# Shaping a nanobody against a DUF5659 domain-containing protein

The starting design was a nanobody that rested all three CDR loops on a DUF5659 domain-containing protein from a Thorarchaeota archaeon. Every structure and binding effect described here was computed, not measured.

Target sequence: MESYKTSDIVLAAYLRLSGCQIIGIEKEGRQGTFVFASVDESLIRTFGLGNATVEPVAFHGAIRQLTTSVRLVDA

Starting nanobody: QVQLQESGGGLVQAGGSLRLSCAASGSSGRIFIAGWYRQAPGKQRELVAHSVDGVVINYADSVKGRFTISRDNAKNTVYLQMNSLKPEDTAVYYCNAELLSPTEPGDDYWGQGTQVTVSS

Computed backbone of the complex, before any changes:
Amino acid sequence: MESYKTSDIVLAAYLRLSGCQIIGIEKEGRQGTFVFASVDESLIRTFGLGNATVEPVAFHGAIRQLTTSVRLVDA
Amino acid sequence: QVQLQESGGGLVQAGGSLRLSCAASGSSGRIFIAGWYRQAPGKQRELVAHSVDGVVINYADSVKGRFTISRDNAKNTVYLQMNSLKPEDTAVYYCNAELLSPTEPGDDYWGQGTQVTVSS
């Protein structure tokens, strides 16, 4: 039961579109950190190697939605 | 074609409870970001509760401890459980949802609103 945290919104959008479930959003100032329940390490590796692919319109929407979510977090 | 349908509003005495529902239909997208807002006559619409992927992000201070937002993924529905209702909770309640799909854009939708009236 290890959570995975990232403040990289591009990675977060990729993970969410790949089916990883968000379990929290932490905010420090305007910086958001997304907490996922668990993440298959292969997804992280694929992303880090530049091999990740997404549908571009869905990806843009996910980025926008995650950005909005950080803005609404109670600081 | 996408529709959010609110239900569950009505008249209730102070101290009572209501559960609002907001069901999404007309899309293969699943509710990802959900919010409940309310607007009393002559006032601006205000946030009541907000969630991301079923995780509660925020409640308005005036409803903390009394209201609970939740989600049923199988029904693509978001709920607002309202307990210990007060006359100042009287308002039209709107659900707002952003749907997410791997193959479709995430769009922002609003329901038509449902009236909640709390009598003293």

Numbering runs sequentially along each chain, without an antibody scheme. In CDR1, Phe32 lay among target Arg16, Ile22, Gln65 and Leu66. CDR2 followed the target strand from Ile23 to Ile25, and its Asp53 paired with target Arg16. In CDR3, Leu100 lay against two target helices and Glu98 formed a salt bridge with target Arg64.

## Step 1: D53I

Predicted binding after D53I was weaker. Binder Asp53 had made both a salt bridge to target Arg16 and a hydrogen bond to the backbone of target Ile22. Isoleucine can supply neither, which probably explains the loss, although the variant could not be placed reliably.

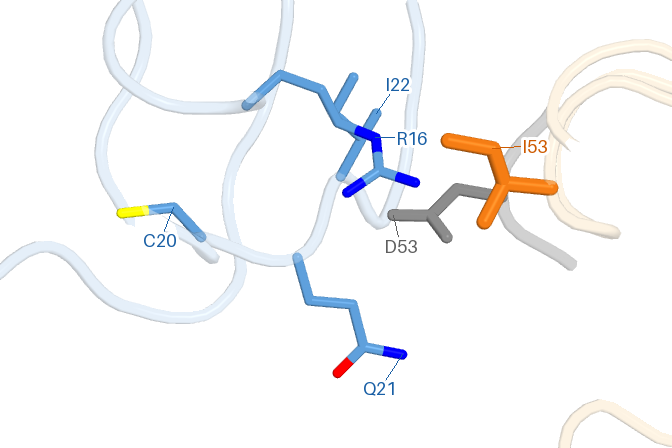
D53I beside target Arg16, Cys20, Gln21 and Ile22, with the old side chain gray, the new one orange and the target's residues blue. Each close-up shows one of several predicted models, with close polar atoms joined by dashes; only those that persist from model to model count as bonds in the text.

## Step 2: H50M, D53Y and D107R

Swapped into the working design, H50M, D53Y and D107R impaired modelled binding and left the pose uncertain. Binder His50 had touched target Leu72, while binder Asp107 had no steady partner. Losing the Asp53 salt bridge was a plausible cause, but this step could not separate the replacements.

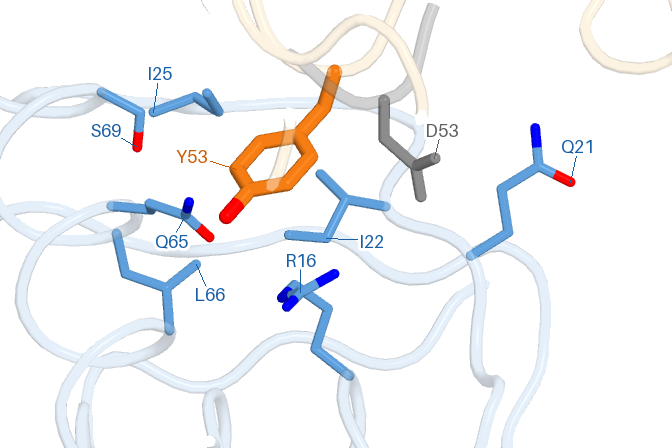
D53Y, with target residues including Arg16, Ile22 and Gln65.

## Step 3: D53Y

With D53Y alone, the binder was predicted to be looser than the working design, and no dependable pose emerged. Tyrosine can hydrogen-bond, but is bulky and uncharged. Together with isoleucine, it suggested that target Arg16 favored a compact acidic partner here.

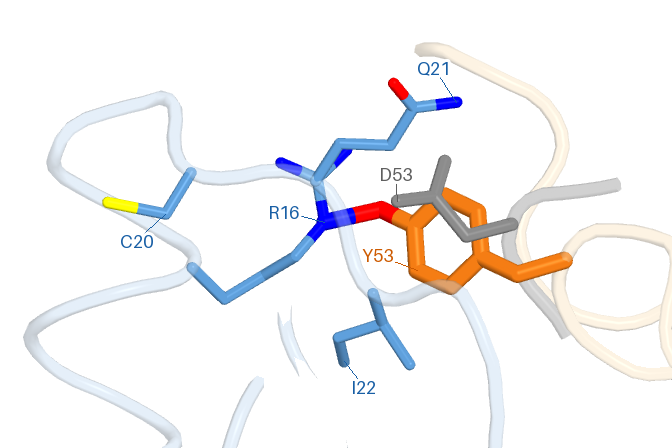
D53Y beside target Arg16, Cys20, Gln21 and Ile22.

## Step 4: L100V

Against the target, the L100V variant was predicted to perform worse than the working design. Binder Leu100 had reached target Arg16, Leu17 and Ala62. The new pose was unresolved, but the shorter, beta-branched valine may have failed to span that patch. The starting sequence remained the working design.

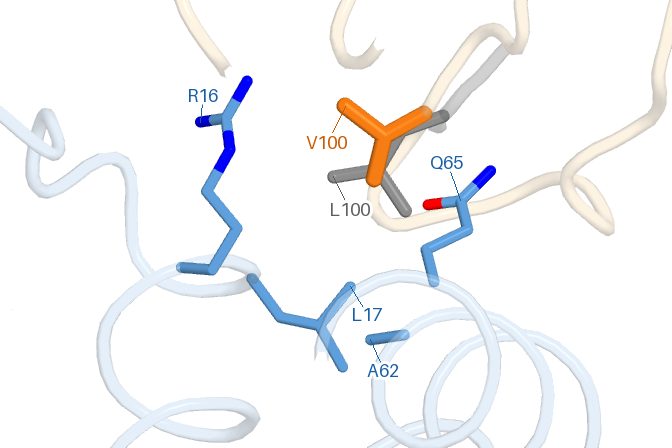
L100V among target Arg16, Leu17, Ala62 and Gln65.

## Step 5: G54E

Introducing G54E raised the computed affinity. Binder Gly54 had made no lasting contact, whereas Glu54 formed a backbone-to-backbone hydrogen bond with target Ile22. Since that bond needs no side chain, replacing flexible glycine may have helped by settling CDR2. Binder Gly106 lost its backbone bond to target Arg64, but G54E was carried forward.

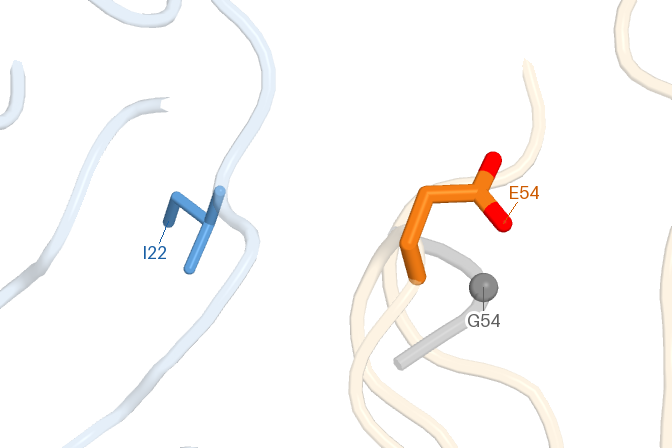
G54E beside target Ile22.

## Step 6: R30S

Binding after R30S was predicted to be weaker. Binder Arg30 had no steady contact, and serine only grazed target Arg16. Elsewhere, binder Glu98 gained a hydrogen bond to target Gln65 while binder Leu99 lost one, and packing against target Thr68 and Ser69 diminished. The cost therefore seemed indirect, perhaps through loop shape.

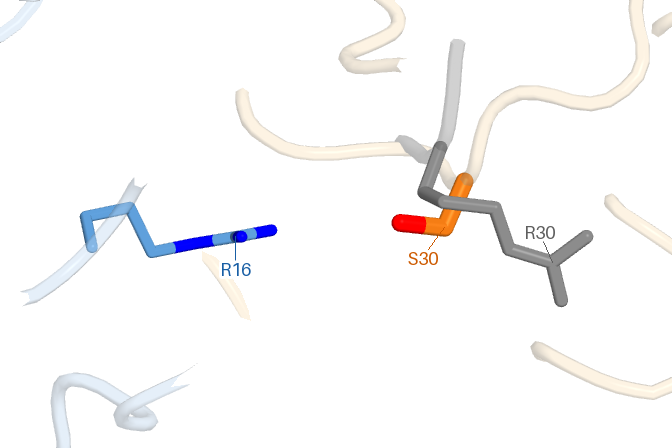
R30S beside target Arg16.

## Step 7: I31M, F32Y and L100D

Placed in the working design, I31M, F32Y and L100D severely impaired predicted binding, leaving no trustworthy pose. Binder Ile31 had only brushed target Arg16, but binder Phe32 and Leu100 were closely packed. Burying a hydroxyl or a charge in their places could be costly, though no single replacement could be blamed.

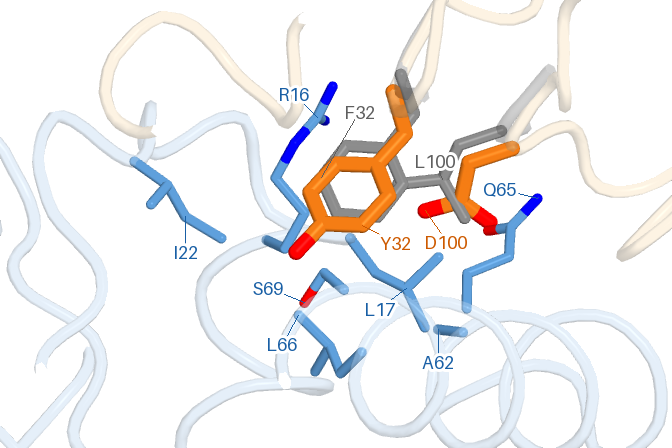
F32Y and L100D laid onto the earlier design's pose, near target Arg16, Leu17, Ile22, Ala62 and Leu66.

## Step 8: I33Y

The I33Y binder was expected to be far looser than the working design. Binder Ile33 had rested against target Gln65 and Thr68. A large aromatic ring may not have fitted so close to that helix, although there was no reliable pose to confirm a clash.

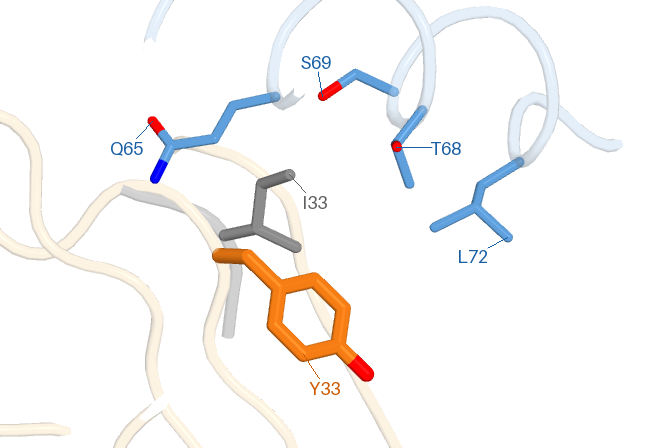
I33Y beside target Gln65, Thr68, Ser69 and Leu72.

## Step 9: F32L, V55L and S101G

The variant bearing F32L, V55L and S101G performed far worse in the predictions and could not be positioned with certainty. Binder Val55 had lain along target Ile22, Ile23 and Gly24, and binder Ser101 had skimmed target Leu17 and Ala58. Crowding at the strand, a looser CDR3 or removal of the Phe32 ring could each have contributed.

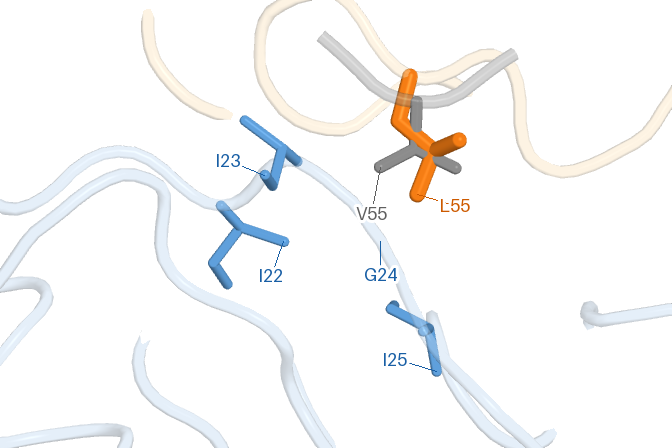
V55L along target Ile22, Ile23, Gly24 and Ile25.

## Step 10: E104F

Introducing E104F sharply lowered the predicted affinity and left the pose in doubt. Binder Glu104 had made only glancing contact with target Ala58, so the contacts did not explain so large an effect.

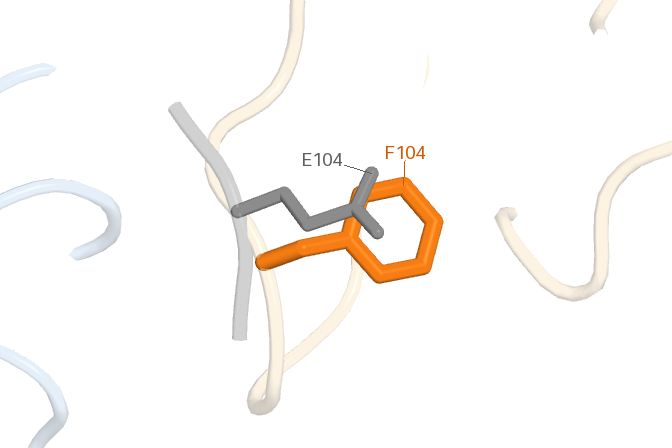
E104F, with no target residue close enough to be drawn.

## Step 11: F32L

Modelled binding after F32L alone was far weaker, with no convincing pose. Leucine kept the hydrophobic character, so the site formed by target Arg16, Ile22, Gln65 and Leu66 apparently needed the size and flat face of phenylalanine. This replacement could have sufficed for the loss in step 9. The working design still carried only G54E.

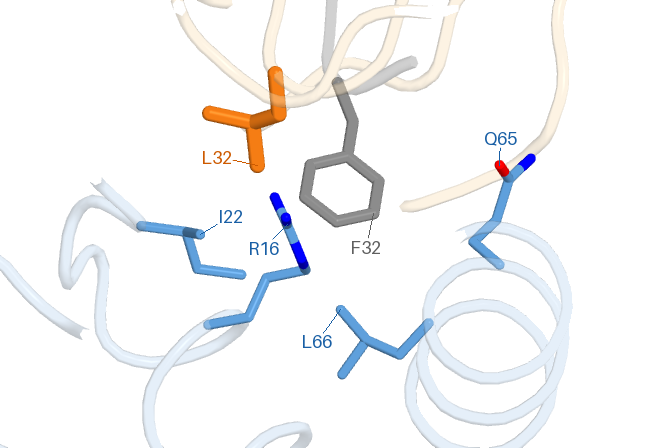
F32L among target Arg16, Ile22, Gln65 and Leu66.

## Step 12: E98G, P105E and D108S

Swapped into the working design, E98G, P105E and D108S greatly boosted predicted binding. Binder position 98 gave up its salt bridge to target Arg64, and its packing on target Gln65 dwindled to a light touch. Binder Glu105 only grazed target Val57, where proline had packed, and position 108 had no steady contact before or after.

In CDR2, His50 gained packing and a hydrogen bond with target Ser69, and Val52 shifted from target Ile25 and Ser69 to Ile22. Binder Ile33 lost contact with target Thr68. An altered CDR3 may have let the nanobody seat differently, but no replacement could be credited individually. All three were kept.

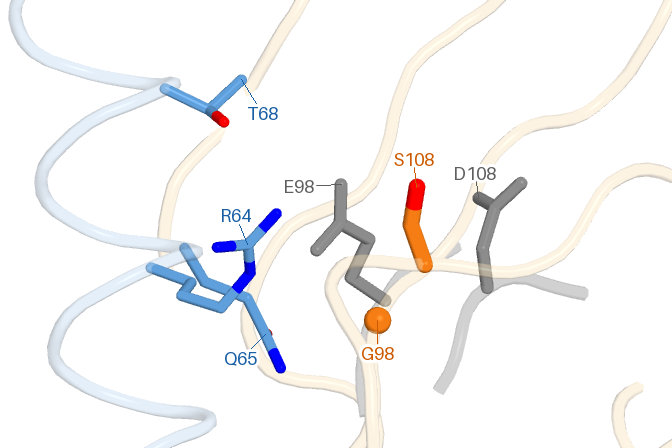
E98G and D108S, with target Arg64, Gln65 and Thr68.

## Step 13: H50M, I57V and G98S

With H50M, I57V and G98S, the binder was predicted to be looser than the new working design. Binder Met50 kept contact with target Leu72 but lost the hydrogen bond to target Ser69. Binder Ile57 had pressed against target Ile25 and Val73, whereas valine merely brushed target Leu72 and Val73. These and other losses apparently outweighed the gains, including a hydrogen bond from binder Ser98 to target Gln65.

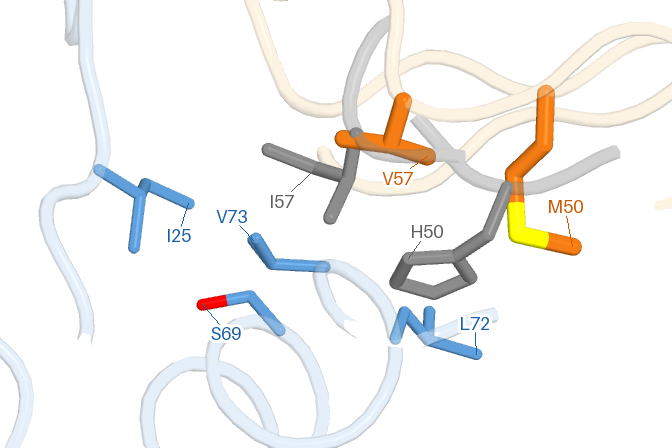
I57V and H50M near target Ile25, Ser69, Leu72 and Val73.

## Step 14: D107W

Against the target, D107W was computed to perform about on par with the working design. By now binder Asp107 formed a salt bridge with target Arg64 and a backbone hydrogen bond to target Gln65. Tryptophan instead lay across target Gly61, Arg64 and Gln65, and binder Ile33 gained a backbone bond to that glutamine. The new contacts seemed to offset the lost ones, and Asp107 stayed.

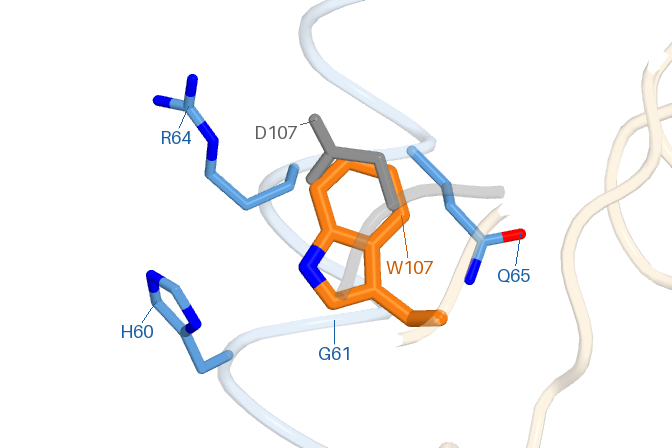
D107W, with the old binder laid onto the new pose, beside target His60, Gly61, Arg64 and Gln65.

## Step 15: F32D

Introducing F32D greatly lowered the expected affinity. Aspartate formed a salt bridge with target Arg16 but gave up the ring's packing. Binder Leu99 also lost its bond to target Gln65, and binder Leu100 its contact with target Ala62. A charge pair appeared to be a poor substitute for filling this site.

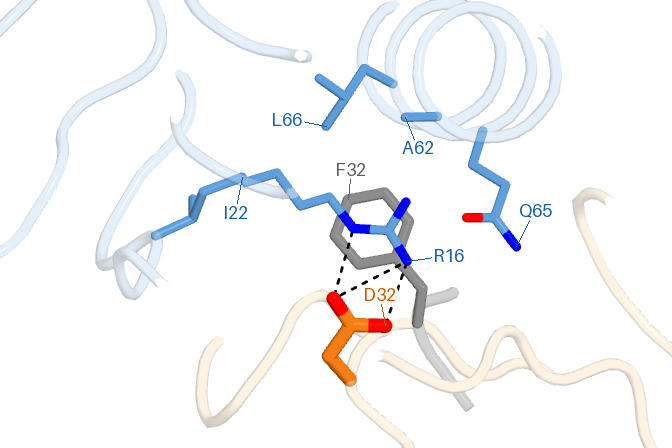
F32D among target Arg16, Ile22, Ala62, Gln65 and Leu66.

## Step 16: L99V

Predicted binding after L99V was stronger, and the replacement was kept. Both residues bonded to target Gln65 through the backbone. Binder Asn58 gained packing on target Asp74, but binder Val52 lost contact with target Ile22, and binder Arg30 and Asp61 approached like charges, target Arg16 and Asp74 respectively. These mixed changes did not explain the gain; beta-branched valine may have steadied the backbone.

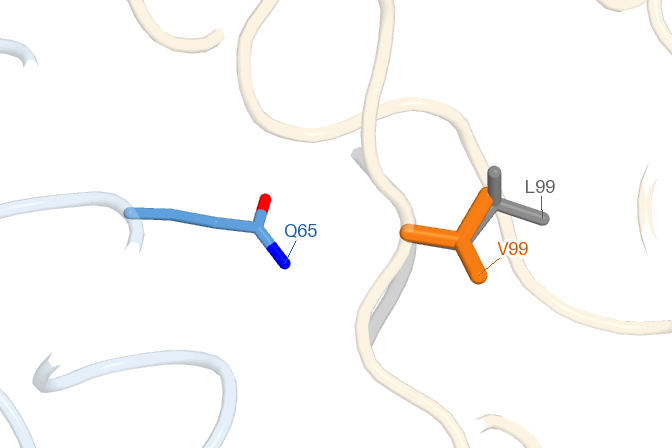
L99V beside target Gln65.

## The design carrying G54E, E98G, L99V, P105E and D108S

The best design combined these five replacements. It was predicted to bind far better than the start, and its interface was modelled with confidence.

Final nanobody: QVQLQESGGGLVQAGGSLRLSCAASGSSGRIFIAGWYRQAPGKQRELVAHSVDEVVINYADSVKGRFTISRDNAKNTVYLQMNSLKPEDTAVYYCNAGVLSPTEEGDSYWGQGTQVTVSS

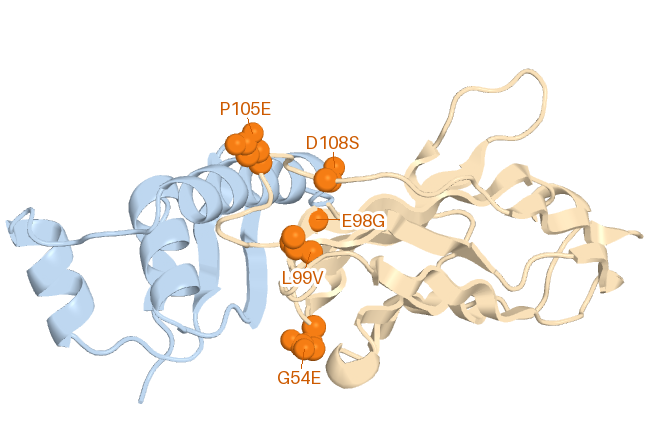
The whole final complex, with the target pale blue, the binder pale orange and the side chains that differ from the start as orange spheres.

## What the target wants from a binder

The predictions favored three binder side chains around target Arg16: phenylalanine at 32 to fill the site beside target Ile22 and Leu66, aspartate at 53 for the salt bridge, and leucine at 100 to reach target Leu17 and Ala62. Around this core, the preferred design kept binder His50 bonded to target Ser69, Ile57 against target Ile25 and Val73, and the backbone at 99 bonded to target Gln65. Binder position 107 could meet target Arg64 with either an acid or a broad aromatic ring.

The predicted gains came beside these anchors, from glutamate at 54, valine at 99 and the combined CDR3 replacements, probably through loop shape and seating. The predictions disfavored shrinking the hydrophobic anchors, putting a charge at 32, removing the acid at 53, exchanging Arg30 for serine, and placing bulky aromatics at 33 or 104.